# Design review: an antibody Fv against a putative pterin-4-alpha-carbinolamine dehydratase

The target was a bacterial putative pterin-4-alpha-carbinolamine dehydratase.

Target sequence: MANKLSNDEIQAGLRALPGWSLVEGRIEKVFSFGTYADGVAFAVKVAMAAEKADHHPDSLEILWGKVKVAYVTHSAGGVTKLDLEQAAKVDTLA

Starting Fv, numbered sequentially along each chain: VH: EVQLVQSGAEVKKPGSSVKVSCKASGYTSTYYRASWVRQAPGQGLEWMGEIITILDLTYYAQKFQGRVTITADESTSTAYMELSSLRSEDTAVYYCAREDLSSEPDVTYWGQGTLVTVSS VL: NFMLTQPHSVSESPGKTVTISCTRSSGSIGSNDVQWYQQRPGSAPTTVIYRNNERPSGVPDRFSGSIDSSSNSASLTISGLKTEDEADYYCQSRDSSRRSAVFGGGTKLTVL

Computed backbone of the complex, before any changes:
């Protein structure tokens, strides 16, 4: 069962996750790519990892040369340990 | 200020294992990164792996994957590194390094080092 | 992983200024913070710079750090050199995609 983290716990996790930040109640990171196609491929990897984990990004946005990934656990009312763990996994797919 | 104290020097035979401990004192943080870095005689610093307590995640350098195990005991503020199937080229000083994740500053502090000598 | 390349050795006279470079082979130097460690002979490393340019408490302000995106490098600058500054210096950064730390090869500083 995923419990809402305190702000101190979220900040501790973010200190270990460079480029991830707390924005409007979600943890988010923007990934940059040299081509649009590379961004699409990365986004598919993120989506497949989310399916395997049964925990999905709140948003997964494919932009021009960039992909924005955001996590929050709506059922917990905030960021959970699962969100931080998935953020760590997403970094390895880039 | 954090003080890290490591277990004492060890002499080991090839094929055996070693487990080095690293205990923090003056440190009240629950969440930290504990890293293990070794230095062979006359050589530079080589990262072996780390544990990140808030994430319950452990990461290892590919070179050591399958031979190294890093753990933490939060109740004693002690991290451990175990290296198996020892070879003579594993002779080195093994350092623990620790970064507080609970608050700033996120300065890395180093233990005094543990000499592990592997000889037949 | 990317590599961090440092000069093998540098030397300079007491009272002068030295700069030690740390060049990242791929990806941006700015993507992860750079730390600098000092290791005197026979001693454990100690942190002299973290987060590119911050000094821990107790480190003299004659130590400074910087990054330069055009050369894709970090630099440690030591002004007013003292003989006690003779040591090996290592830069360190992280590779987020491999969840690993990367150390430079180290630089021996000699104060003549």
């Amino acid at each position: 069962m995923a419990n809402k983290l305190s702000n101190d716990e979220i900040q501790a996790g973010l200190r270990a996750l460079p480029g991830w930040s707390l924005v409007e109640g979600r943890i988010e990171k923007v990934f940059s790519f040299g081509t649009y196609a590379d961004g699409v491929a990365f986004a598919v990897k993120v989506a497949m990892a989310a399916e395997k984990a049964d925990h999905h990004p709140d948003s997964l946005e494919i932009l021009w040369g960039k992909v924005k990934v955001a996590y929050v656990t709506h059922s917990a009312g905030g960021v959970t340990k699962l969100d931080l763990e998935q953020a760590a996994k997403v970094d390895t797919l880039a | 200020e954090v003080q890290l104290v490591q277990s004492g020097a060890e002499v080991k035979k090839p094929g055996s294992s070693v487990k080095v401990s690293c205990k923090a004192s003056g440190y009240t943080s629950t969440y930290y990164r504990a890293s293990w870095v070794r230095q062979a005689p006359g050589q530079g610093l080589e990262w072996m792996g780390e544990i990140i307590t808030i994430l319950d995640l452990t990461y290892y350098a590919q070179k050591f994957q399958g031979r190294v195990t890093i753990t933490a005991d939060e109740s004693t503020s002690t991290a451990y590194m175990e290296l198996s199937s020892l070879r003579s080229e594993d002779t080195a000083v093994y350092y623990c390094a620790r970064e507080d994740l609970s608050s700033e500053p996120d300065v890395t502090y180093w233990g005094q080092g543990t000499l592990v000598t592997v000889s037949s | 992983n990317f590599m961090l390349t440092q000069p093998h050795s540098v030397s300079e006279s007491p009272g002068k200024t030295v700069t030690i470079s740390c060049t990242r082979s791929s990806g941006s130097i700015g993507s992860n913070d750079v730390q600098w460690y000092q290791q005197r002979p026979g001693s454990a490393p100690t942190t002299v710079i973290y987060r590119n340019n911050e000094r821990p408490s107790g480190v003299p302000d004659r130590f400074s750090g910087s990054i330069d995106s055009s050369s894709n490098s970090a630099s440690l600058t030591i002004s007013g050199l003292k003989t006690e500054d003779e040591a090996d210096y290592y830069c360190q950064s992280r590779d987020s995609s491999r969840r690993s730390a990367v150390f430079g090869g180290g630089t021996k500083l000699t104060v003549l």

All structures and outcomes here were computed rather than measured, and real binding may differ.

## CDR-H2 and the surrounding loops

The first variant put glutamate in place of VH Ile54, which had rested against target Gly13. Predicted affinity fell far below that of the starting design, which remained the baseline. No reliable pose emerged. Glycine leaves the helix backbone exposed, and covering it with a carboxylate near target Glu9 was probably costly.

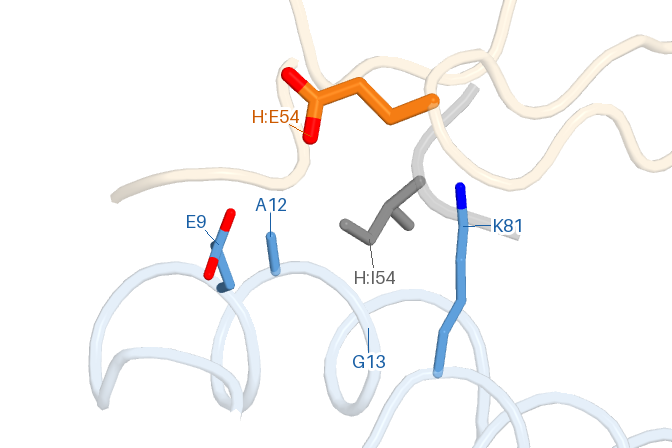
Glutamate in place of VH Ile54, overlaid on the baseline pose near target Glu9 and Gly13, with the old side chain gray, the new one orange and target residues blue. Here and below, any dashes link polar atoms that lie close in one sampled model; the discussion ignores those that don't recur across predictions.

Next came valine in place of VH Ile54, tyrosine in place of VH Asp56 and tyrosine in place of VL Ser97. The isoleucine had covered target Gly13, the aspartate had formed a salt bridge with target Lys81, and the serine had grazed target Asp91 and Thr92. Against the baseline, the trio was predicted to lose heavily on binding. It could not be placed with confidence, leaving each swap's share unclear.

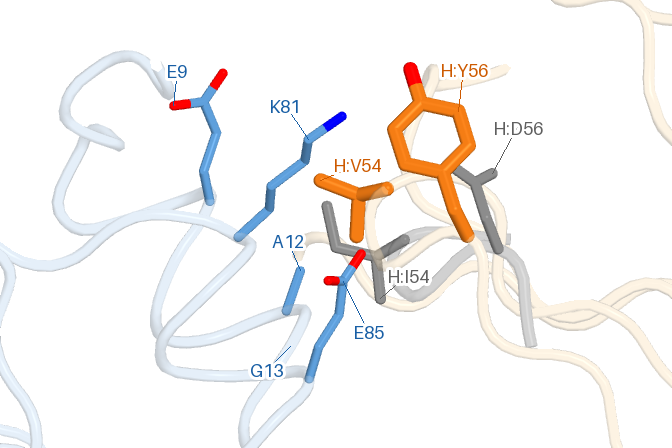
Valine in place of VH Ile54 and tyrosine in place of VH Asp56, near target Gly13 and Lys81.

Another variant combined lysine in place of VH Tyr31, valine in place of VH Ile54 and valine in place of VL Arg99. The tyrosine had hydrogen-bonded to target Glu9, while the arginine had engaged the target's Ala16 backbone, Asp91 and Thr92. Per the model, the swaps appeared to compromise binding severely. No dependable pose remained, perhaps because three loops were disturbed together.

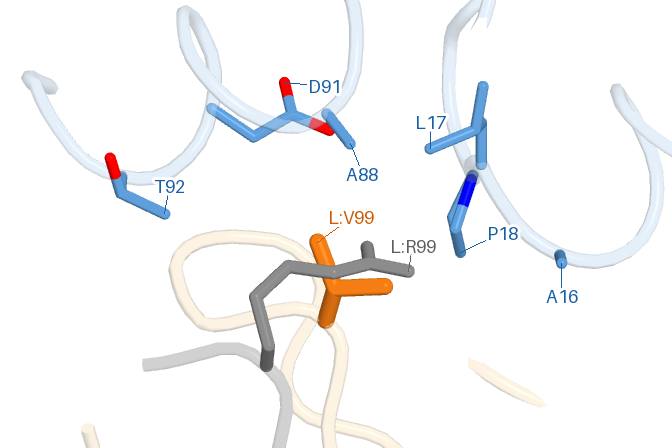
Valine in place of VL Arg99, near target Ala16, Asp91 and Thr92.

Valine in place of VH Ile54 was then joined by serine in place of VL Arg99 and phenylalanine in place of VL Ala101, an alanine without consistent target contact. With these on the binder, modelled binding was far down on the baseline. The valine touched target Ala12 and Gly13, the serine only brushed target Thr92, and the phenylalanine found no steady partner. Losing the arginine's hydrogen bond and salt bridge may have contributed.

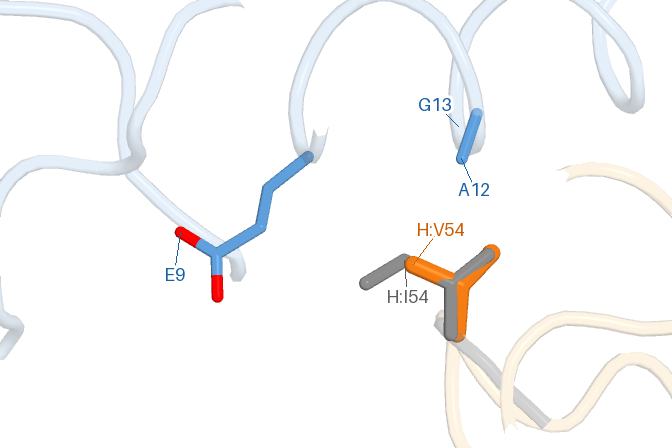
Valine in place of VH Ile54, near target Glu9, Ala12 and Gly13.

## Around target Arg15 and Ala16

Alanine in place of VH Ser102 and proline in place of VH Glu104 came with serine in place of VL Arg99. VH Ser102 had made a backbone hydrogen bond to target Arg15, which the glutamate only skimmed. The binder bearing these swaps underperformed the baseline in prediction. The proline met target Arg15 and VH Leu57 reached target Glu85, but these gains apparently did not repay the polar bonds lost at VH 102 and VL 99.

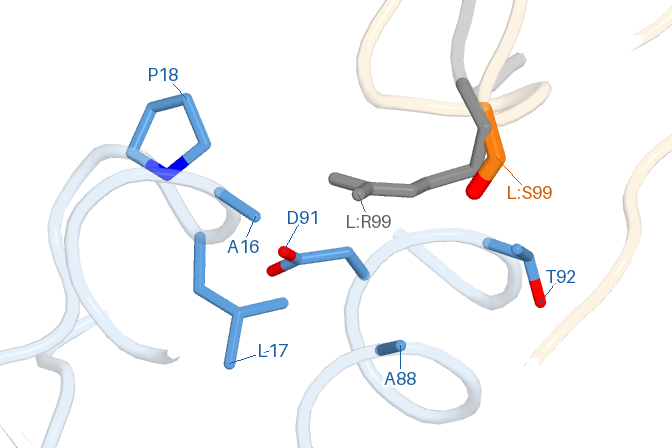
Serine in place of VL Arg99, near target Ala16, Ala88, Asp91 and Thr92.

Lysine in place of VH Arg33 changed a residue in light contact with target Arg15 and Ala16. Expected affinity diminished relative to the baseline. The lysine held no contact, although VH Glu104 gained a salt bridge to target Arg15 and VH Leu55 reached target Leu17. The contacts did not explain the decline.

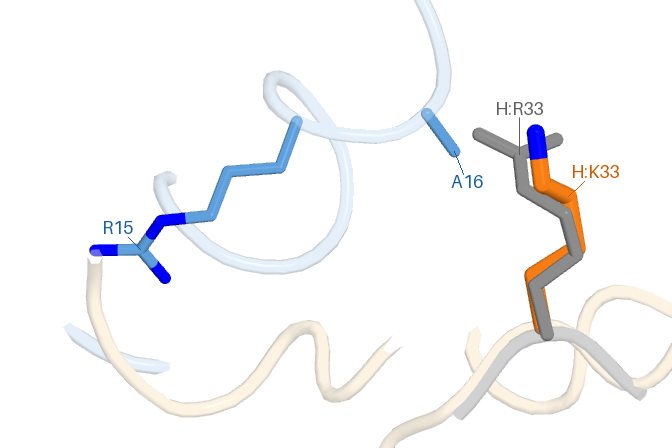
Lysine in place of VH Arg33, near target Arg15 and Ala16.

## The helices carrying target Gly13 and Leu84

The next variant had valine in place of VH Ile54, isoleucine in place of VH Leu55 and serine in place of VL Arg99. The old residues had met target Gly13, Leu84 and Asp91, respectively. Against the baseline, it lost by a wide margin on computed binding. Its pose was uncertain, so no single lost contact could be blamed.

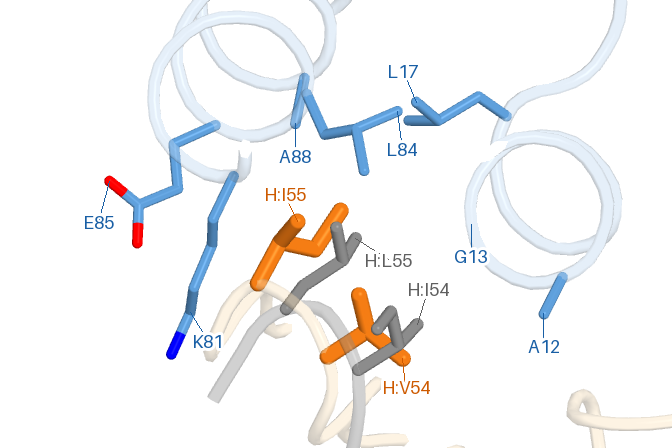
Isoleucine in place of VH Leu55 and valine in place of VH Ile54, near target Gly13 and Leu84.

Valine in place of VH Ile54, over target Gly13, was then tried alone. In the model, it appeared to weaken binding greatly. No trustworthy pose was found, suggesting that a side chain facing glycine needed more reach. This swap could by itself have accounted for the large losses in the earlier variants containing it.

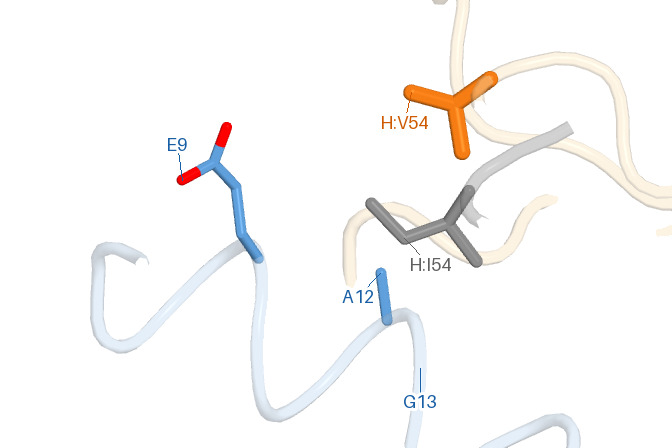
Valine in place of VH Ile54, overlaid on the baseline pose near target Ala12 and Gly13.

Valine in place of VH Leu55 altered the neighbouring residue, which had leaned on target Leu84. With this swap, predicted binding was sharply down against the baseline. The Fv had no convincing placement, and the shorter valine probably could not reproduce the leucine's hydrophobic contact.

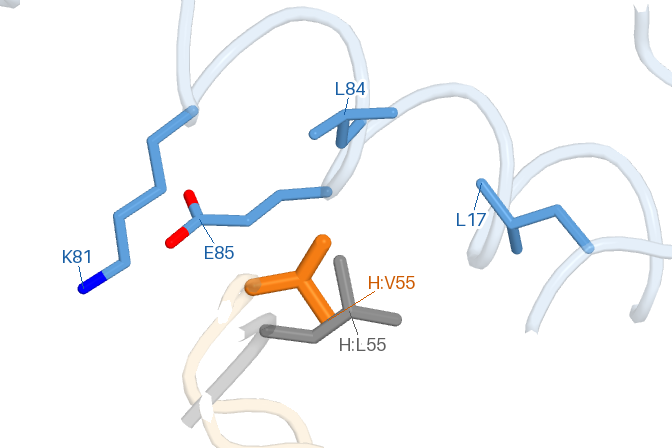
Valine in place of VH Leu55, near target Leu17, Lys81 and Leu84.

Phenylalanine in place of VH Tyr31 was combined with proline in place of VH Asp56 and isoleucine in place of VH Ser103. The originals had, in turn, hydrogen-bonded to target Glu9, paired with target Lys81 and grazed target Arg15. The binder bearing them was predicted to fall far short of the baseline. No clear pose formed. Losing two polar groups, or constraining the loop with proline, might have been responsible.

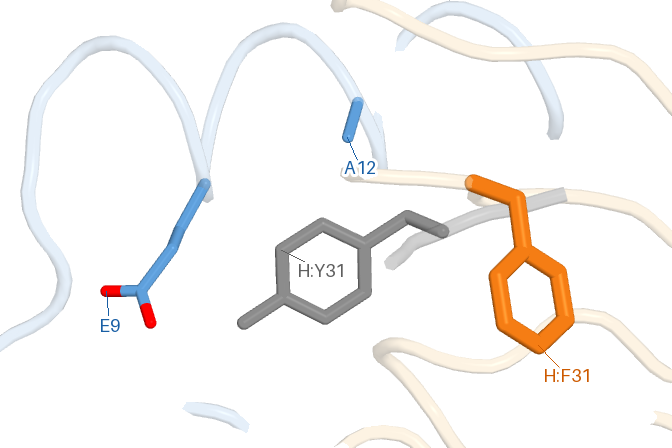
Phenylalanine in place of VH Tyr31, near target Glu9 and Ala12.

Aspartate in place of VH Leu55 came with lysine in place of VH Glu104 and isoleucine in place of VL Asn32. The leucine had lain against target Leu84, while the others had brushed target Arg15 and Pro18. Computed affinity dropped far below the baseline's. The pose was unresolved, plausibly because a charge now faced target Leu84 and like charges met at target Arg15.

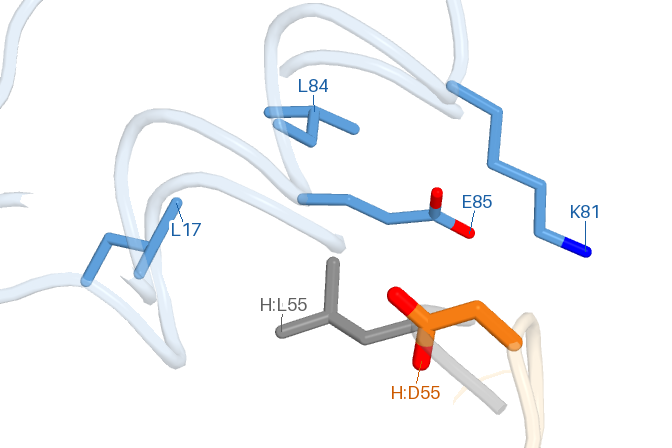
Aspartate in place of VH Leu55, overlaid on the baseline pose near target Lys81, Leu84 and Glu85.

Tryptophan in place of VH Ile54 came with leucine in place of both VL Asn32 and VL Ser96. The isoleucine had covered target Gly13, the asparagine had skimmed target Pro18, and the serine had grazed target Asp91 and Thr92. Against the baseline, this variant won on predicted binding, and all three swaps were carried forward as the new baseline.

The tryptophan spread across target Glu9, Ala12 and Gly13. Both leucines met target Pro18, and VL Leu96 also touched target Asp91. VH Leu55 gained a backbone hydrogen bond to target Lys81, whereas VH Tyr31 lost its hydrogen bond and VL Arg99 its salt bridge. Broader nonpolar packing probably outweighed those losses, though no swap was isolated.

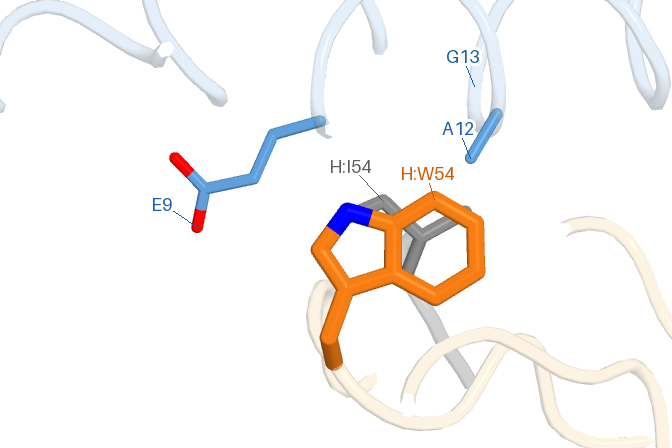
Tryptophan in place of VH Ile54, near target Glu9, Ala12 and Gly13.

Then came lysine in place of VH Tyr31, phenylalanine in place of VH Arg33 and valine in place of VH Trp54. The two old aromatics had together covered target Asp8, Glu9, Ala12 and Gly13, and the arginine had grazed target Ala16. Per the prediction, the swaps appeared to damage binding severely. No credible pose survived, consistent with the helix needing broad cover and with valine's earlier showing.

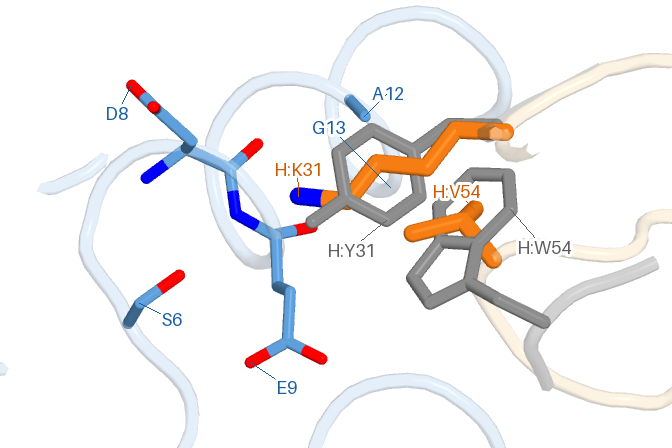
Lysine in place of VH Tyr31 and valine in place of VH Trp54, overlaid on the baseline pose near target Glu9, Ala12 and Gly13.

Isoleucine in place of VH Leu55 was tested alone, where leucine had contacted target Lys81 and Leu84. With it on the binder, modelled binding was down against the baseline. Isoleucine touched both residues but lacked the backbone hydrogen bond to target Lys81. Like valine, it branches next to the backbone, a shape that may have fitted poorly here.

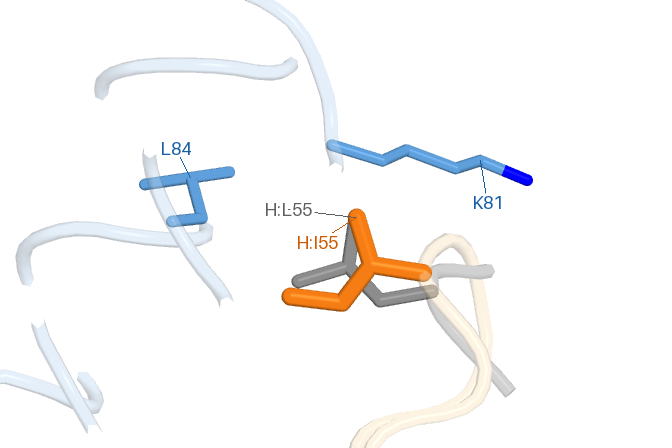
Isoleucine in place of VH Leu55, near target Lys81 and Leu84.

Methionine in place of VH Trp54 accompanied tyrosine in place of VH Leu57 and glutamine in place of VH Ser103. The tryptophan had spanned target Glu9 to Gly13, the leucine had touched target Glu85, and the serine had skimmed target Arg15. The binder bearing these swaps underperformed the baseline in the model. The tyrosine hydrogen-bonded to the backbone of target Glu85 and the glutamine stayed marginal. Methionine reached only target Glu9, so reduced helix coverage was a plausible cause.

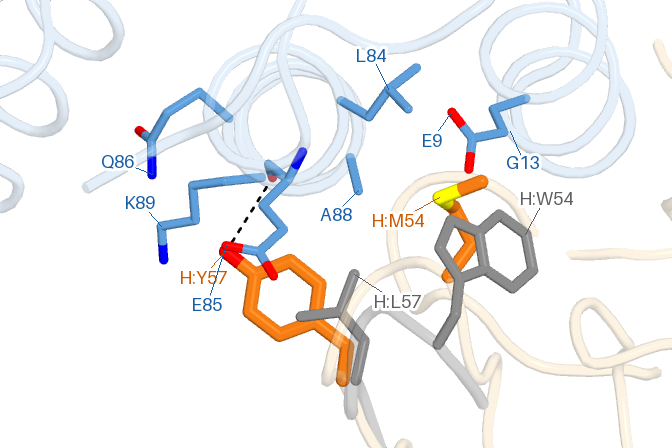
Methionine in place of VH Trp54 and tyrosine in place of VH Leu57, near target Glu9, Glu85 and Ala88, with the baseline overlaid on the new pose.

## CDR-H3 and the interface rim

Tyrosine in place of VH Ser102 was tried with histidine in place of VL Leu32 and asparagine in place of VL Ser97. The old residues had, respectively, hydrogen-bonded to target Arg15, covered target Pro18 and brushed target Asp91 and Thr92. Predicted affinity declined from the baseline. The pose shifted, with the tyrosine against target Asp8 and Glu9 and neither new VL residue in steady contact. The bulky ring may have helped displace the Fv.

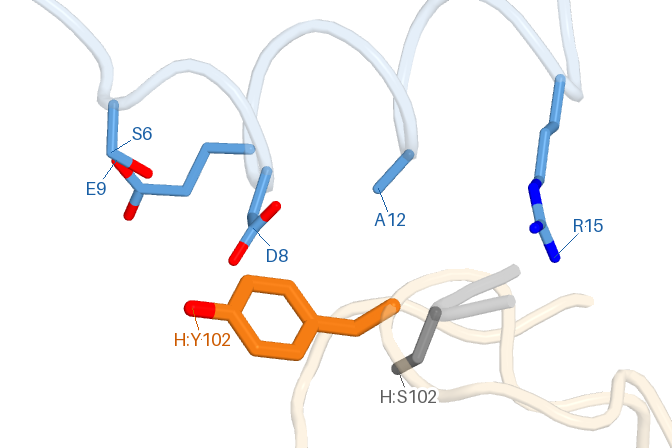
Tyrosine in place of VH Ser102, near target Asp8, Glu9 and Arg15.

Valine in place of VH Leu101 changed a residue that had nestled against target Ala12 and Arg15, with a backbone hydrogen bond to the latter. Against the baseline, it was expected to lose badly on binding. The model settled on no firm pose, suggesting that leucine's length and shape supported both the packing and the backbone's position.

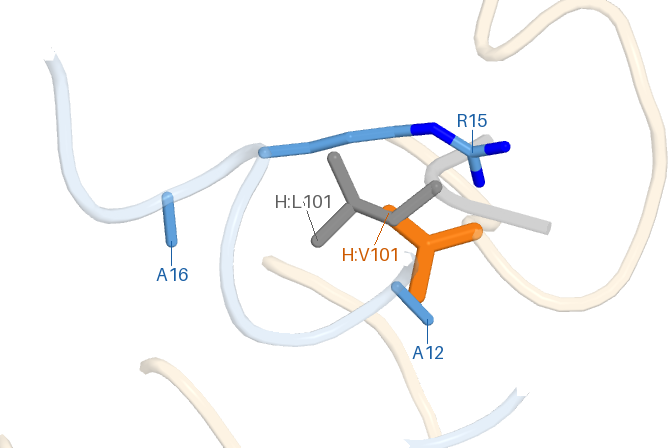
Valine in place of VH Leu101, near target Ala12, Arg15 and Ala16.

Serine in place of VH Tyr59 changed a residue that had only grazed target Ala88. Per the model, it appeared to boost binding, and it joined the baseline. The serine made no lasting contact, but VH Ile52 regained an earlier contact with target Ala16 and VH Leu57 moved from target Glu85 to Ala88. VH Leu55 lost its backbone hydrogen bond, and VH Tyr31 left target Asp8. Removing the ring may have let CDR-H2 resettle, although the contacts gave no clear explanation.

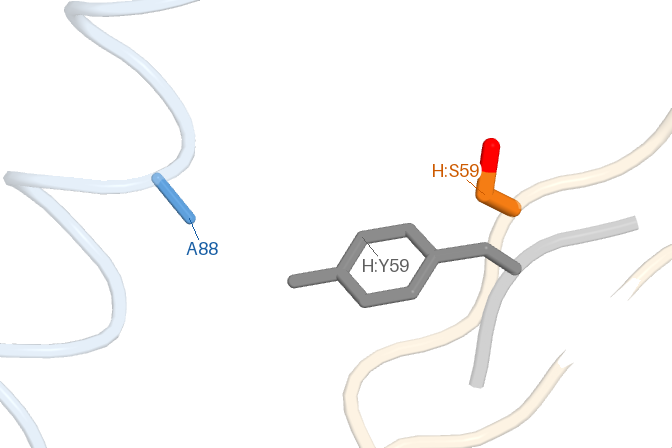
Serine in place of VH Tyr59, near target Ala88.

## The whole interface

The best design carried tryptophan in place of VH Ile54, serine in place of VH Tyr59, and leucine in place of both VL Asn32 and VL Ser96. It was predicted to bind better than the start, with moderate confidence in its interface.

Final sequence: VH: EVQLVQSGAEVKKPGSSVKVSCKASGYTSTYYRASWVRQAPGQGLEWMGEIITWLDLTSYAQKFQGRVTITADESTSTAYMELSSLRSEDTAVYYCAREDLSSEPDVTYWGQGTLVTVSS VL: NFMLTQPHSVSESPGKTVTISCTRSSGSIGSLDVQWYQQRPGSAPTTVIYRNNERPSGVPDRFSGSIDSSSNSASLTISGLKTEDEADYYCQSRDLSRRSAVFGGGTKLTVL

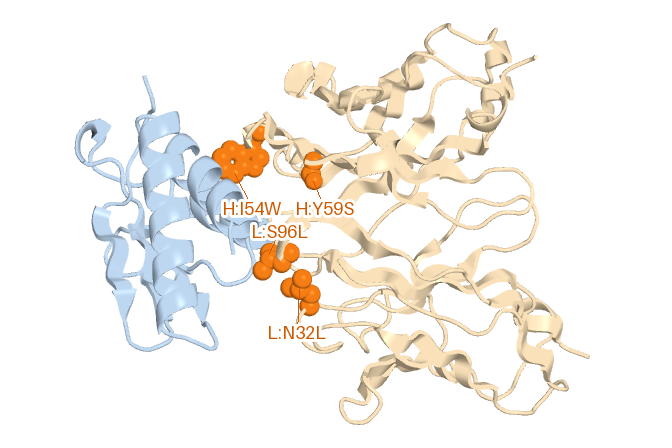
The final complex, with the target pale blue, the binder pale orange and side chains that differ from the start as orange spheres.

The predictions favored broad, largely nonpolar cover of the helix at target Glu9, Ala12 and Gly13, supplied by a large aromatic at VH 54 beside VH Tyr31. They preferred leucine at VH 55, against target Lys81 and Leu84, and at VH 101, which together with the small VH Ser102 held target Arg15 through backbone hydrogen bonds. Leucines at VL 32 and 96 suited target Pro18, though their benefit was never separated from the tryptophan's. VH Ile52, VH Leu57 and VL Arg99 completed the packing on target Ala16, Ala88 and Thr92, and a small residue was favored at VH 59.

The clearest swaps to avoid, by these predictions, were valine at VH 54, 55 or 101 and glutamate at VH 54, followed by isoleucine at VH 55 and lysine at VH 33. Every variant replacing VL Arg99 also lost ground, though always alongside other swaps. The best design kept neither starting salt bridge, suggesting that side-chain reach and shape mattered more on this surface than charge pairing.